The target is a DUF2199 domain-containing protein from Bacteroidota.

Target sequence: MIEGFTCSRCGEFHEKIPMCFGAEYPDYYFSVSPEERATRIEYLDDLCVVDEEHFFIRARIKIPVIDSDEVFCWNVWTSLSEKNFVRTNVLWNDPKRVNEPAYFGWLQTVLPGYPSTPNIRTMVHTQSVGTIPRVEVIEEGHPLTLEQENGITWERVIELAEIAMHGE

Starting binder: RIYPDDDPDSFDFNLEEDDELIEELEELIDDIAKNLSSSLEDFTDDQQRRRFRLLRRLLRAVRRRHRRRRRRRRR

All structures here are computer models of the binder with its target, and every outcome is a prediction drawn from them, not a measurement.

## Trial 1: Leu58

The first substitution is aspartate in place of Leu58, which sits in the binder's second helix against the target's Phe55 and Phe85. It is predicted to weaken binding greatly, and the variant cannot be placed reliably on the target. The likely cause is the cost of burying a charge against aromatic rings that suit a hydrophobic partner.

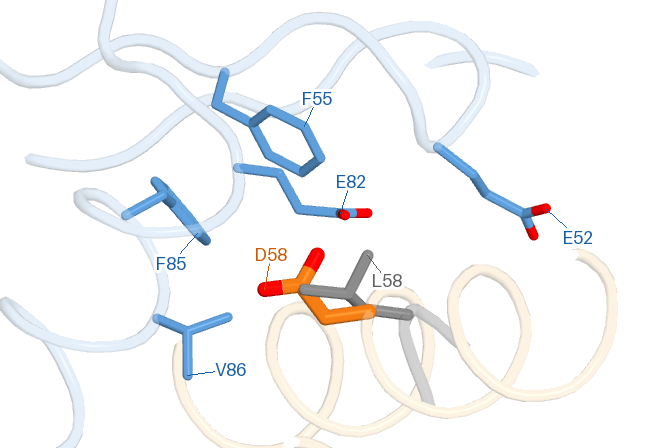
Aspartate in place of Leu58, overlaid on the earlier pose near target Phe55 and Phe85, with the old side chain gray, the new one orange and target residues blue. Only one of the repeated predictions is pictured each time, with dashes for its possible hydrogen bonds; the text goes by what most predictions agree on, which may be fewer bonds.

## Trial 2: Leu28

Glutamine goes in place of Leu28, a first-helix residue resting on the target's Asn89 and Val90. Predicted binding is about the same, and the starting design remains the current lead. Gln28 still touches Val90 and hydrogen bonds to the backbone of both target residues, which may offset the lost hydrophobic surface.

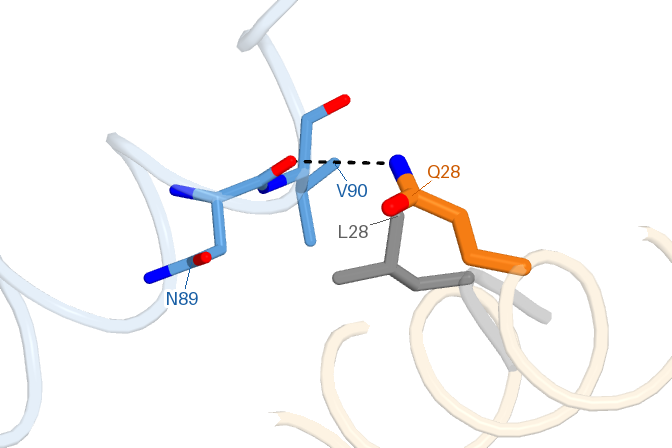
Glutamine in place of Leu28, with target Asn89 and Val90.

## Trial 3: Glu17 and Arg51

This trial pairs tryptophan in place of Glu17 with valine in place of Arg51. Glu17, in the first helix, only grazes the target's Lys83. Arg51, in the second, lies against the target's Leu44 and Trp92 and hydrogen bonds to Asn89.

The result is a large predicted loss, with no dependable binding arrangement. Valine is probably too short to replace arginine's contacts, though the bulky tryptophan could also contribute.

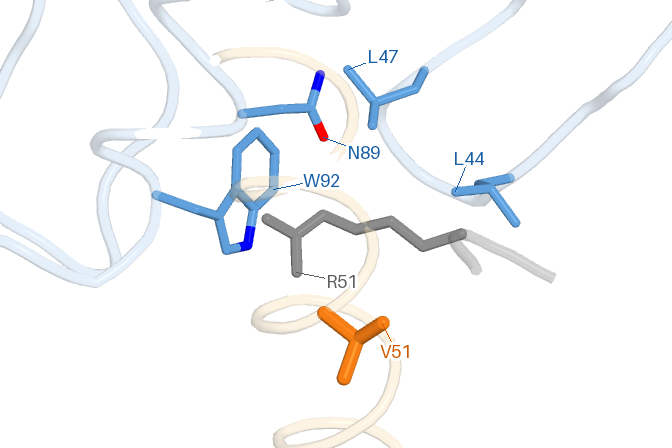
Valine in place of Arg51, overlaid on the earlier pose near target Leu44, Asn89 and Trp92.

## Trial 4: Asp7 and Arg51

Valine in place of Arg51 now comes with glutamine in place of Asp7, which lies in the binder's N-terminal loop against the target's Phe104 and Trp106. The pair comes out far behind in the prediction, again without a well-defined complex. Suspicion falls on the shared valine, which cannot hydrogen bond through its side chain, but neither trial tests it alone.

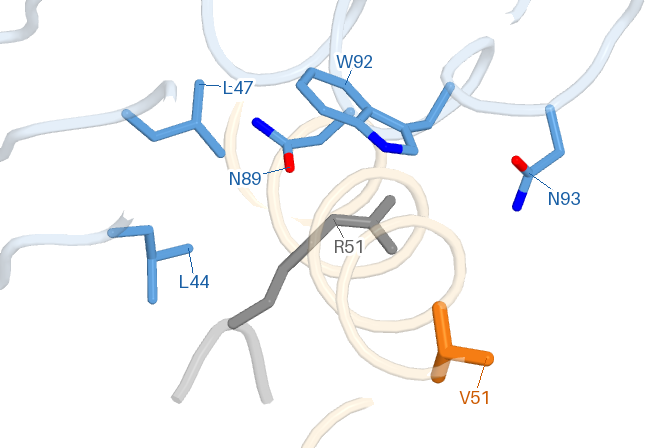
Valine in place of Arg51, overlaid on the earlier pose near target Leu44, Leu47, Asn89 and Trp92.

## Trial 5: Leu21

Proline is tried in place of Leu21, a first-helix contact for the target's Val86. This is predicted to be very harmful, and the model finds no convincing placement for the binder. Proline lacks the backbone NH that a helix relies on, so it may distort the helix as well as remove a hydrophobic contact.

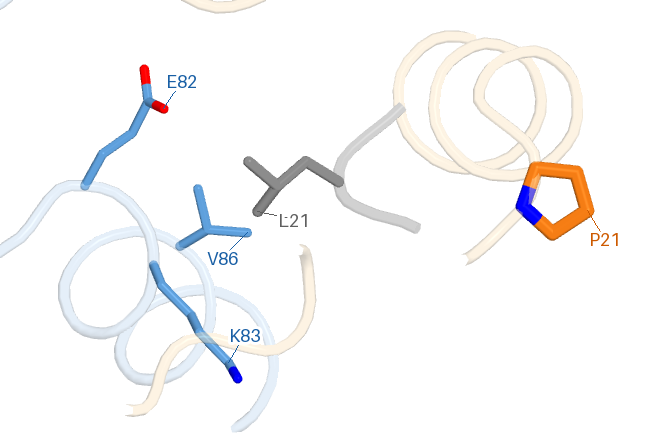
Proline in place of Leu21, overlaid on the earlier pose near target Glu82, Lys83 and Val86.

## Trial 6: Phe13 and Val62

The binder receives leucine in place of Phe13 and threonine in place of Val62. Phe13, in the N-terminal loop, rests on the target's Glu82, which Val62 brushes from the second helix.

Together they are predicted to be harmless but bring no clear gain, so neither is kept. Leu13 has no lasting hold on the target, while Thr62 hydrogen bonds to Glu82. The changes may cancel, or both may matter little.

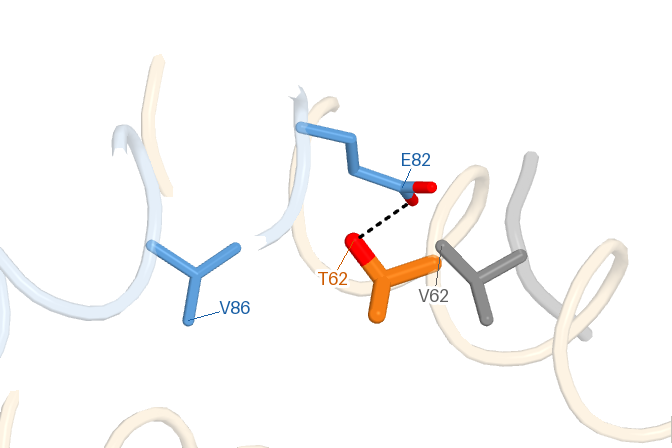
Threonine in place of Val62, with target Glu82 and Val86.

## Trial 7: Leu54

Asparagine goes in place of Leu54, which fits against the target's Glu42, Val49 and Phe85 from the second helix. The substitution is predicted to diminish binding sharply, leaving the binder's position uncertain. Although similar in size, asparagine is polar and would probably give up water here without finding enough hydrogen-bond partners in return.

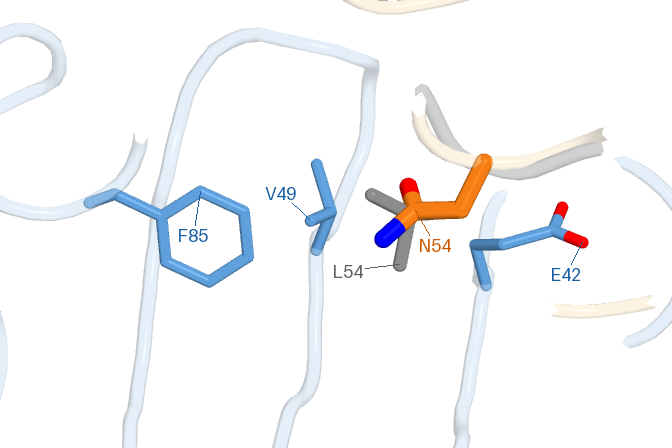
Asparagine in place of Leu54, with target Glu42, Val49 and Phe85.

## Trial 8: Phe11

Next comes tyrosine in place of Phe11, an N-terminal loop residue with no persistent target contact. The variant comes out ahead in the prediction and becomes the current lead.

Tyr11 makes no regular contact either. Elsewhere, binder Leu21 now touches target Arg87, while binder Arg53 and Arg57 settle against target Glu42 and Glu52, respectively. The hydroxyl may act indirectly, but the contacts do not show how.

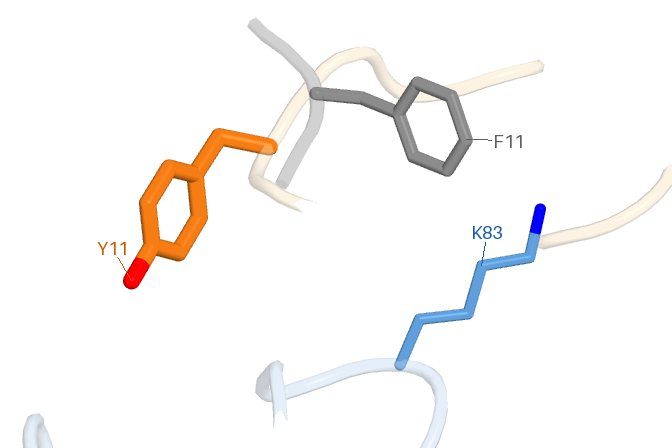
Tyrosine in place of Phe11, with target Lys83.

## Trial 9: Asp7

Glycine is put in place of Asp7, which touches the target's Phe104 in the current lead. A large predicted loss follows. The binder shifts and Gly7 loses touch with the target, while neighboring Tyr3, Pro4 and Pro8 part from target Phe56, Asn119 and Phe104, respectively. Glycine's flexibility may undo the loop shape that presents these residues.

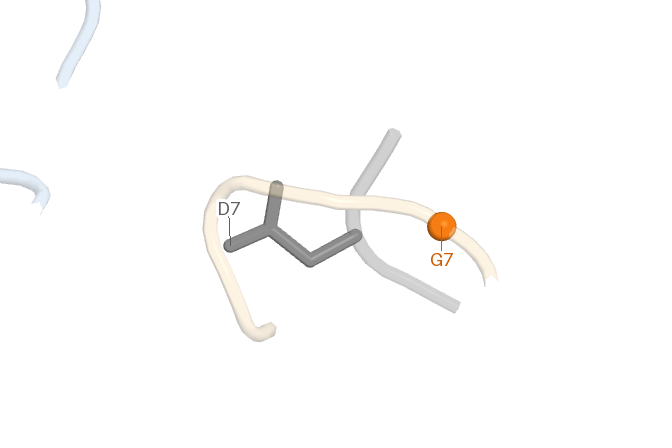
Glycine in place of Asp7, with the old binder overlaid on the new pose.

## Trial 10: Gln47 and Leu55

Both substitutions fall in the second helix: phenylalanine in place of Gln47 and valine in place of Leu55. In the current lead, Gln47 lightly touches the target's Leu44 and Asp45, and Leu55 leans on its Asn89.

The combination is predicted to weaken binding. Phe47 lies against Leu44 and Asp45, and Val55 meets Val86 as well as Asn89, but binder Asp9 loses its hydrogen bond to target Asn84. Local packing may come at the expense of the fit elsewhere, though neither substitution can be singled out.

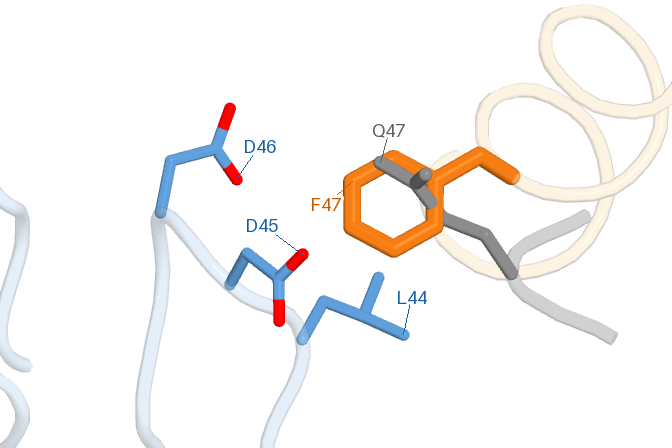
Phenylalanine in place of Gln47, with target Leu44, Asp45 and Asp46.

## Trial 11: Asp9

Leucine is tried in place of Asp9, a loop residue that hydrogen bonds to the target's Asn84 and the backbone of its Phe104. This variant comes out behind in the prediction. Leu9 finds no stable contact, and binder Tyr3 and Pro4 lose target Tyr28 and Asn119, respectively. Aspartate's hydrogen bonds probably pin the loop down in a way that a hydrocarbon side chain cannot.

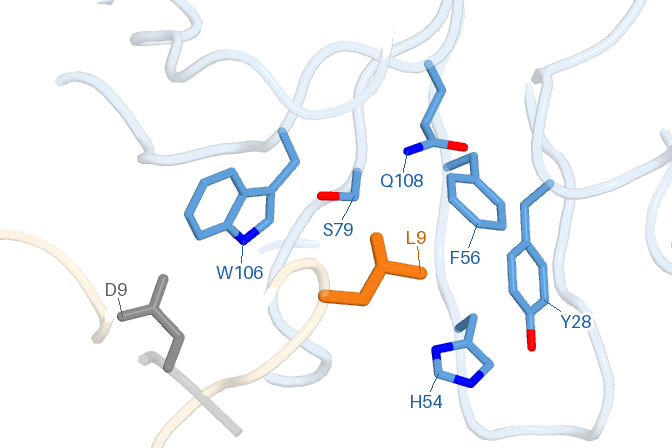
Leucine in place of Asp9, with the old binder overlaid on the new pose and target residues including Tyr28, Phe56 and Trp106.

## Trial 12: Ser10 and Ala61

This trial combines arginine in place of Ser10 with lysine in place of Ala61. Ser10, in the loop, just reaches the target's Ser81, and Ala61, in the second helix, skims its Glu52 and Glu82.

Binding is predicted to weaken greatly. Lys61 forms salt bridges with target Glu53 and Glu82 and a hydrogen bond to the Glu52 backbone, while Arg10 finds no steady partner. The binder shifts, however, costing it Asp9's hydrogen bonds and Pro8's contact with target Phe104. Either larger side chain might cause the move, and the new charge pairs apparently do not compensate.

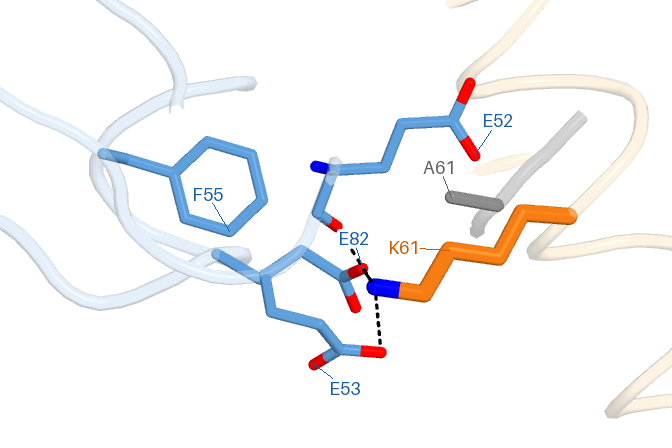
Lysine in place of Ala61, with target Glu52, Glu53, Phe55 and Glu82.

## Trial 13: Asp7

Glutamate in place of Asp7 keeps the charge but lengthens the side chain that touches the target's Phe104. It is predicted to be harmful. The binder moves, Glu7 and Pro8 come away from Phe104, and Tyr3 loses target Tyr28 and His54. Taken with the glycine result, this suggests that the loop depends on aspartate's particular shape, and that charge alone is not enough.

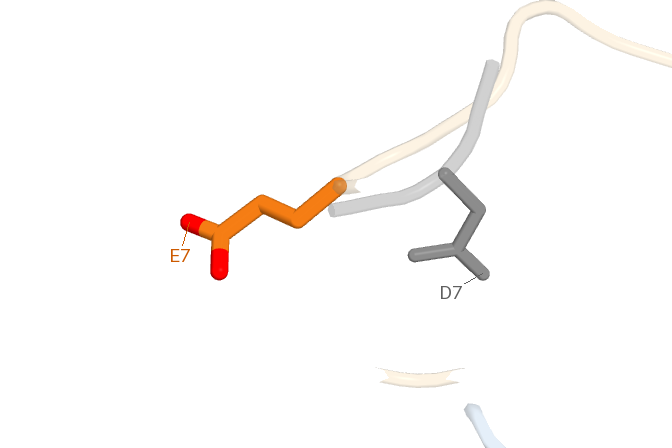
Glutamate in place of Asp7, with the old binder overlaid on the new pose.

## Trial 14: Pro4

Methionine goes in place of Pro4, which nestles against the target's Trp106 and Asn119. The outcome is a predicted loss, and Met4 makes only glancing contact with Trp106. Proline's ring probably both stiffens the loop and fits the tryptophan surface better than a flexible chain does.

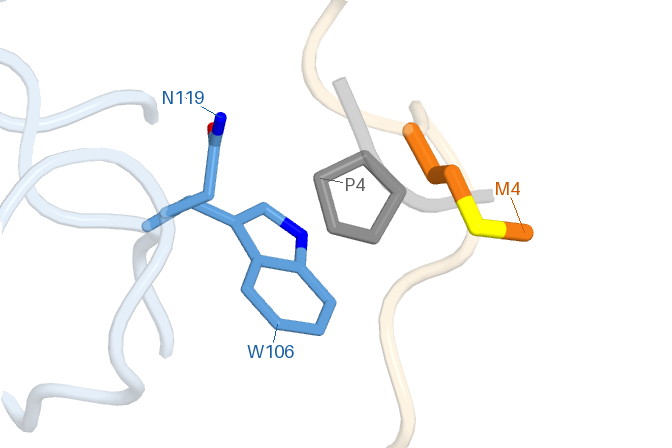
Methionine in place of Pro4, with target Trp106 and Asn119.

## Trial 15: Arg51

Tyrosine is tried in place of Arg51, which in the current lead lies against the target's Leu44 and Trp92. It is predicted to strengthen binding, and this variant takes over as the current lead.

Tyr51 contacts target Leu44 and Leu47 and hydrogen bonds to Asn89. Binder Phe43 and Gln47 also close onto Leu44, and Asp12 gains a backbone hydrogen bond to target Lys83. The site seems to suit a large hydrophobic surface with a polar tip, a combination valine lacks.

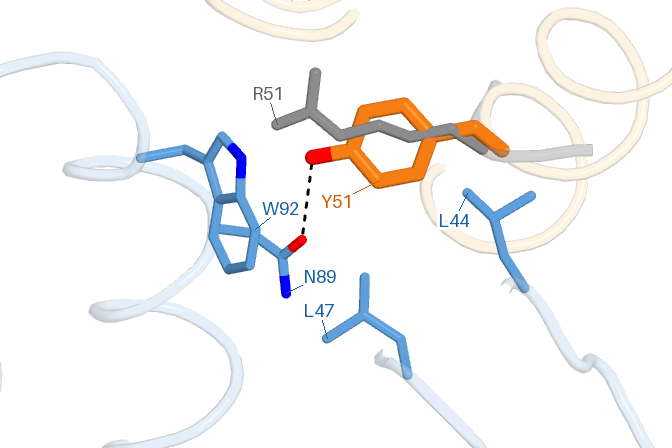
Tyrosine in place of Arg51, with target Leu44, Leu47, Asn89 and Trp92.

## Trial 16: Ile2 and Asp18

The substitutions are leucine in place of Ile2 and glutamate in place of Asp18. Ile2, in the N-terminal loop, makes a backbone hydrogen bond to the target's Asn119, while Asp18, in the first helix, has no consistent target contact.

The pair is predicted to boost binding, and both are carried forward. Leu2 keeps the hydrogen bond and adds packing against target Tyr28 and His54. Binder Asp5 gains target Trp106, although Tyr3 gives up His54 and Phe56. Glu18 sits near the like charge of target Glu82, so leucine seems the likelier contributor, but neither is tested alone.

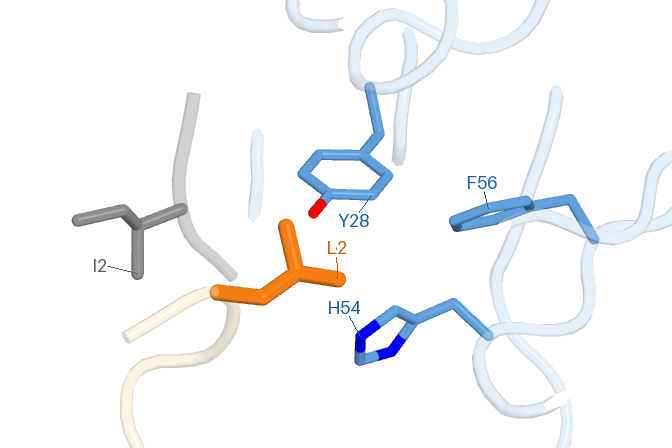
Leucine in place of Ile2, with target Tyr28, His54 and Phe56.

## What the predictions favor

The best design overall carries Leu2, Tyr11, Glu18 and Tyr51. It comes out far ahead of the starting binder in the prediction, with a confidently modeled interface.

Final binder: RLYPDDDPDSYDFNLEEEDELIEELEELIDDIAKNLSSSLEDFTDDQQRRYFRLLRRLLRAVRRRHRRRRRRRRR

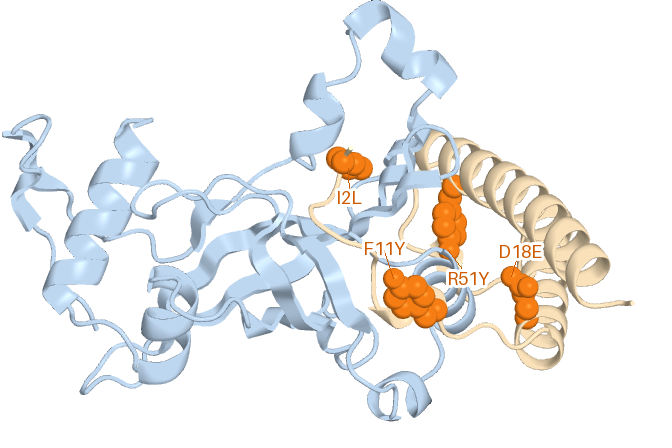
The final complex, with the target pale blue, the binder pale orange and side chains that differ from the start as orange spheres.

The predictions favor hydrophobic side chains at binder positions 54 and 58, covering the target's Val49, Phe55 and Phe85, and a helix-compatible one such as Leu21 against its Val86. Position 51 does best with tyrosine, which offers packing for target Leu44 and Leu47 and a hydrogen bond for Asn89. Binder Arg53, Arg57, Arg65 and Arg69 pair with the surrounding target Glu42, Glu52 and Glu82, though no trial varies them. Position 28 tolerates a polar side chain.

In the binder's N-terminal loop, the models favor keeping Pro4 against target Trp106, aspartate at position 7, and Asp9 hydrogen bonded to target Asn84 and Phe104. Leu2 plausibly adds useful packing, and Tyr11 is preferred for reasons that remain unclear.

The changes to avoid, by these predictions, are polar or charged residues at 54 and 58, proline at 21, probably valine at 51, and substitutions that gain local contacts while loosening the loop's hold on the target.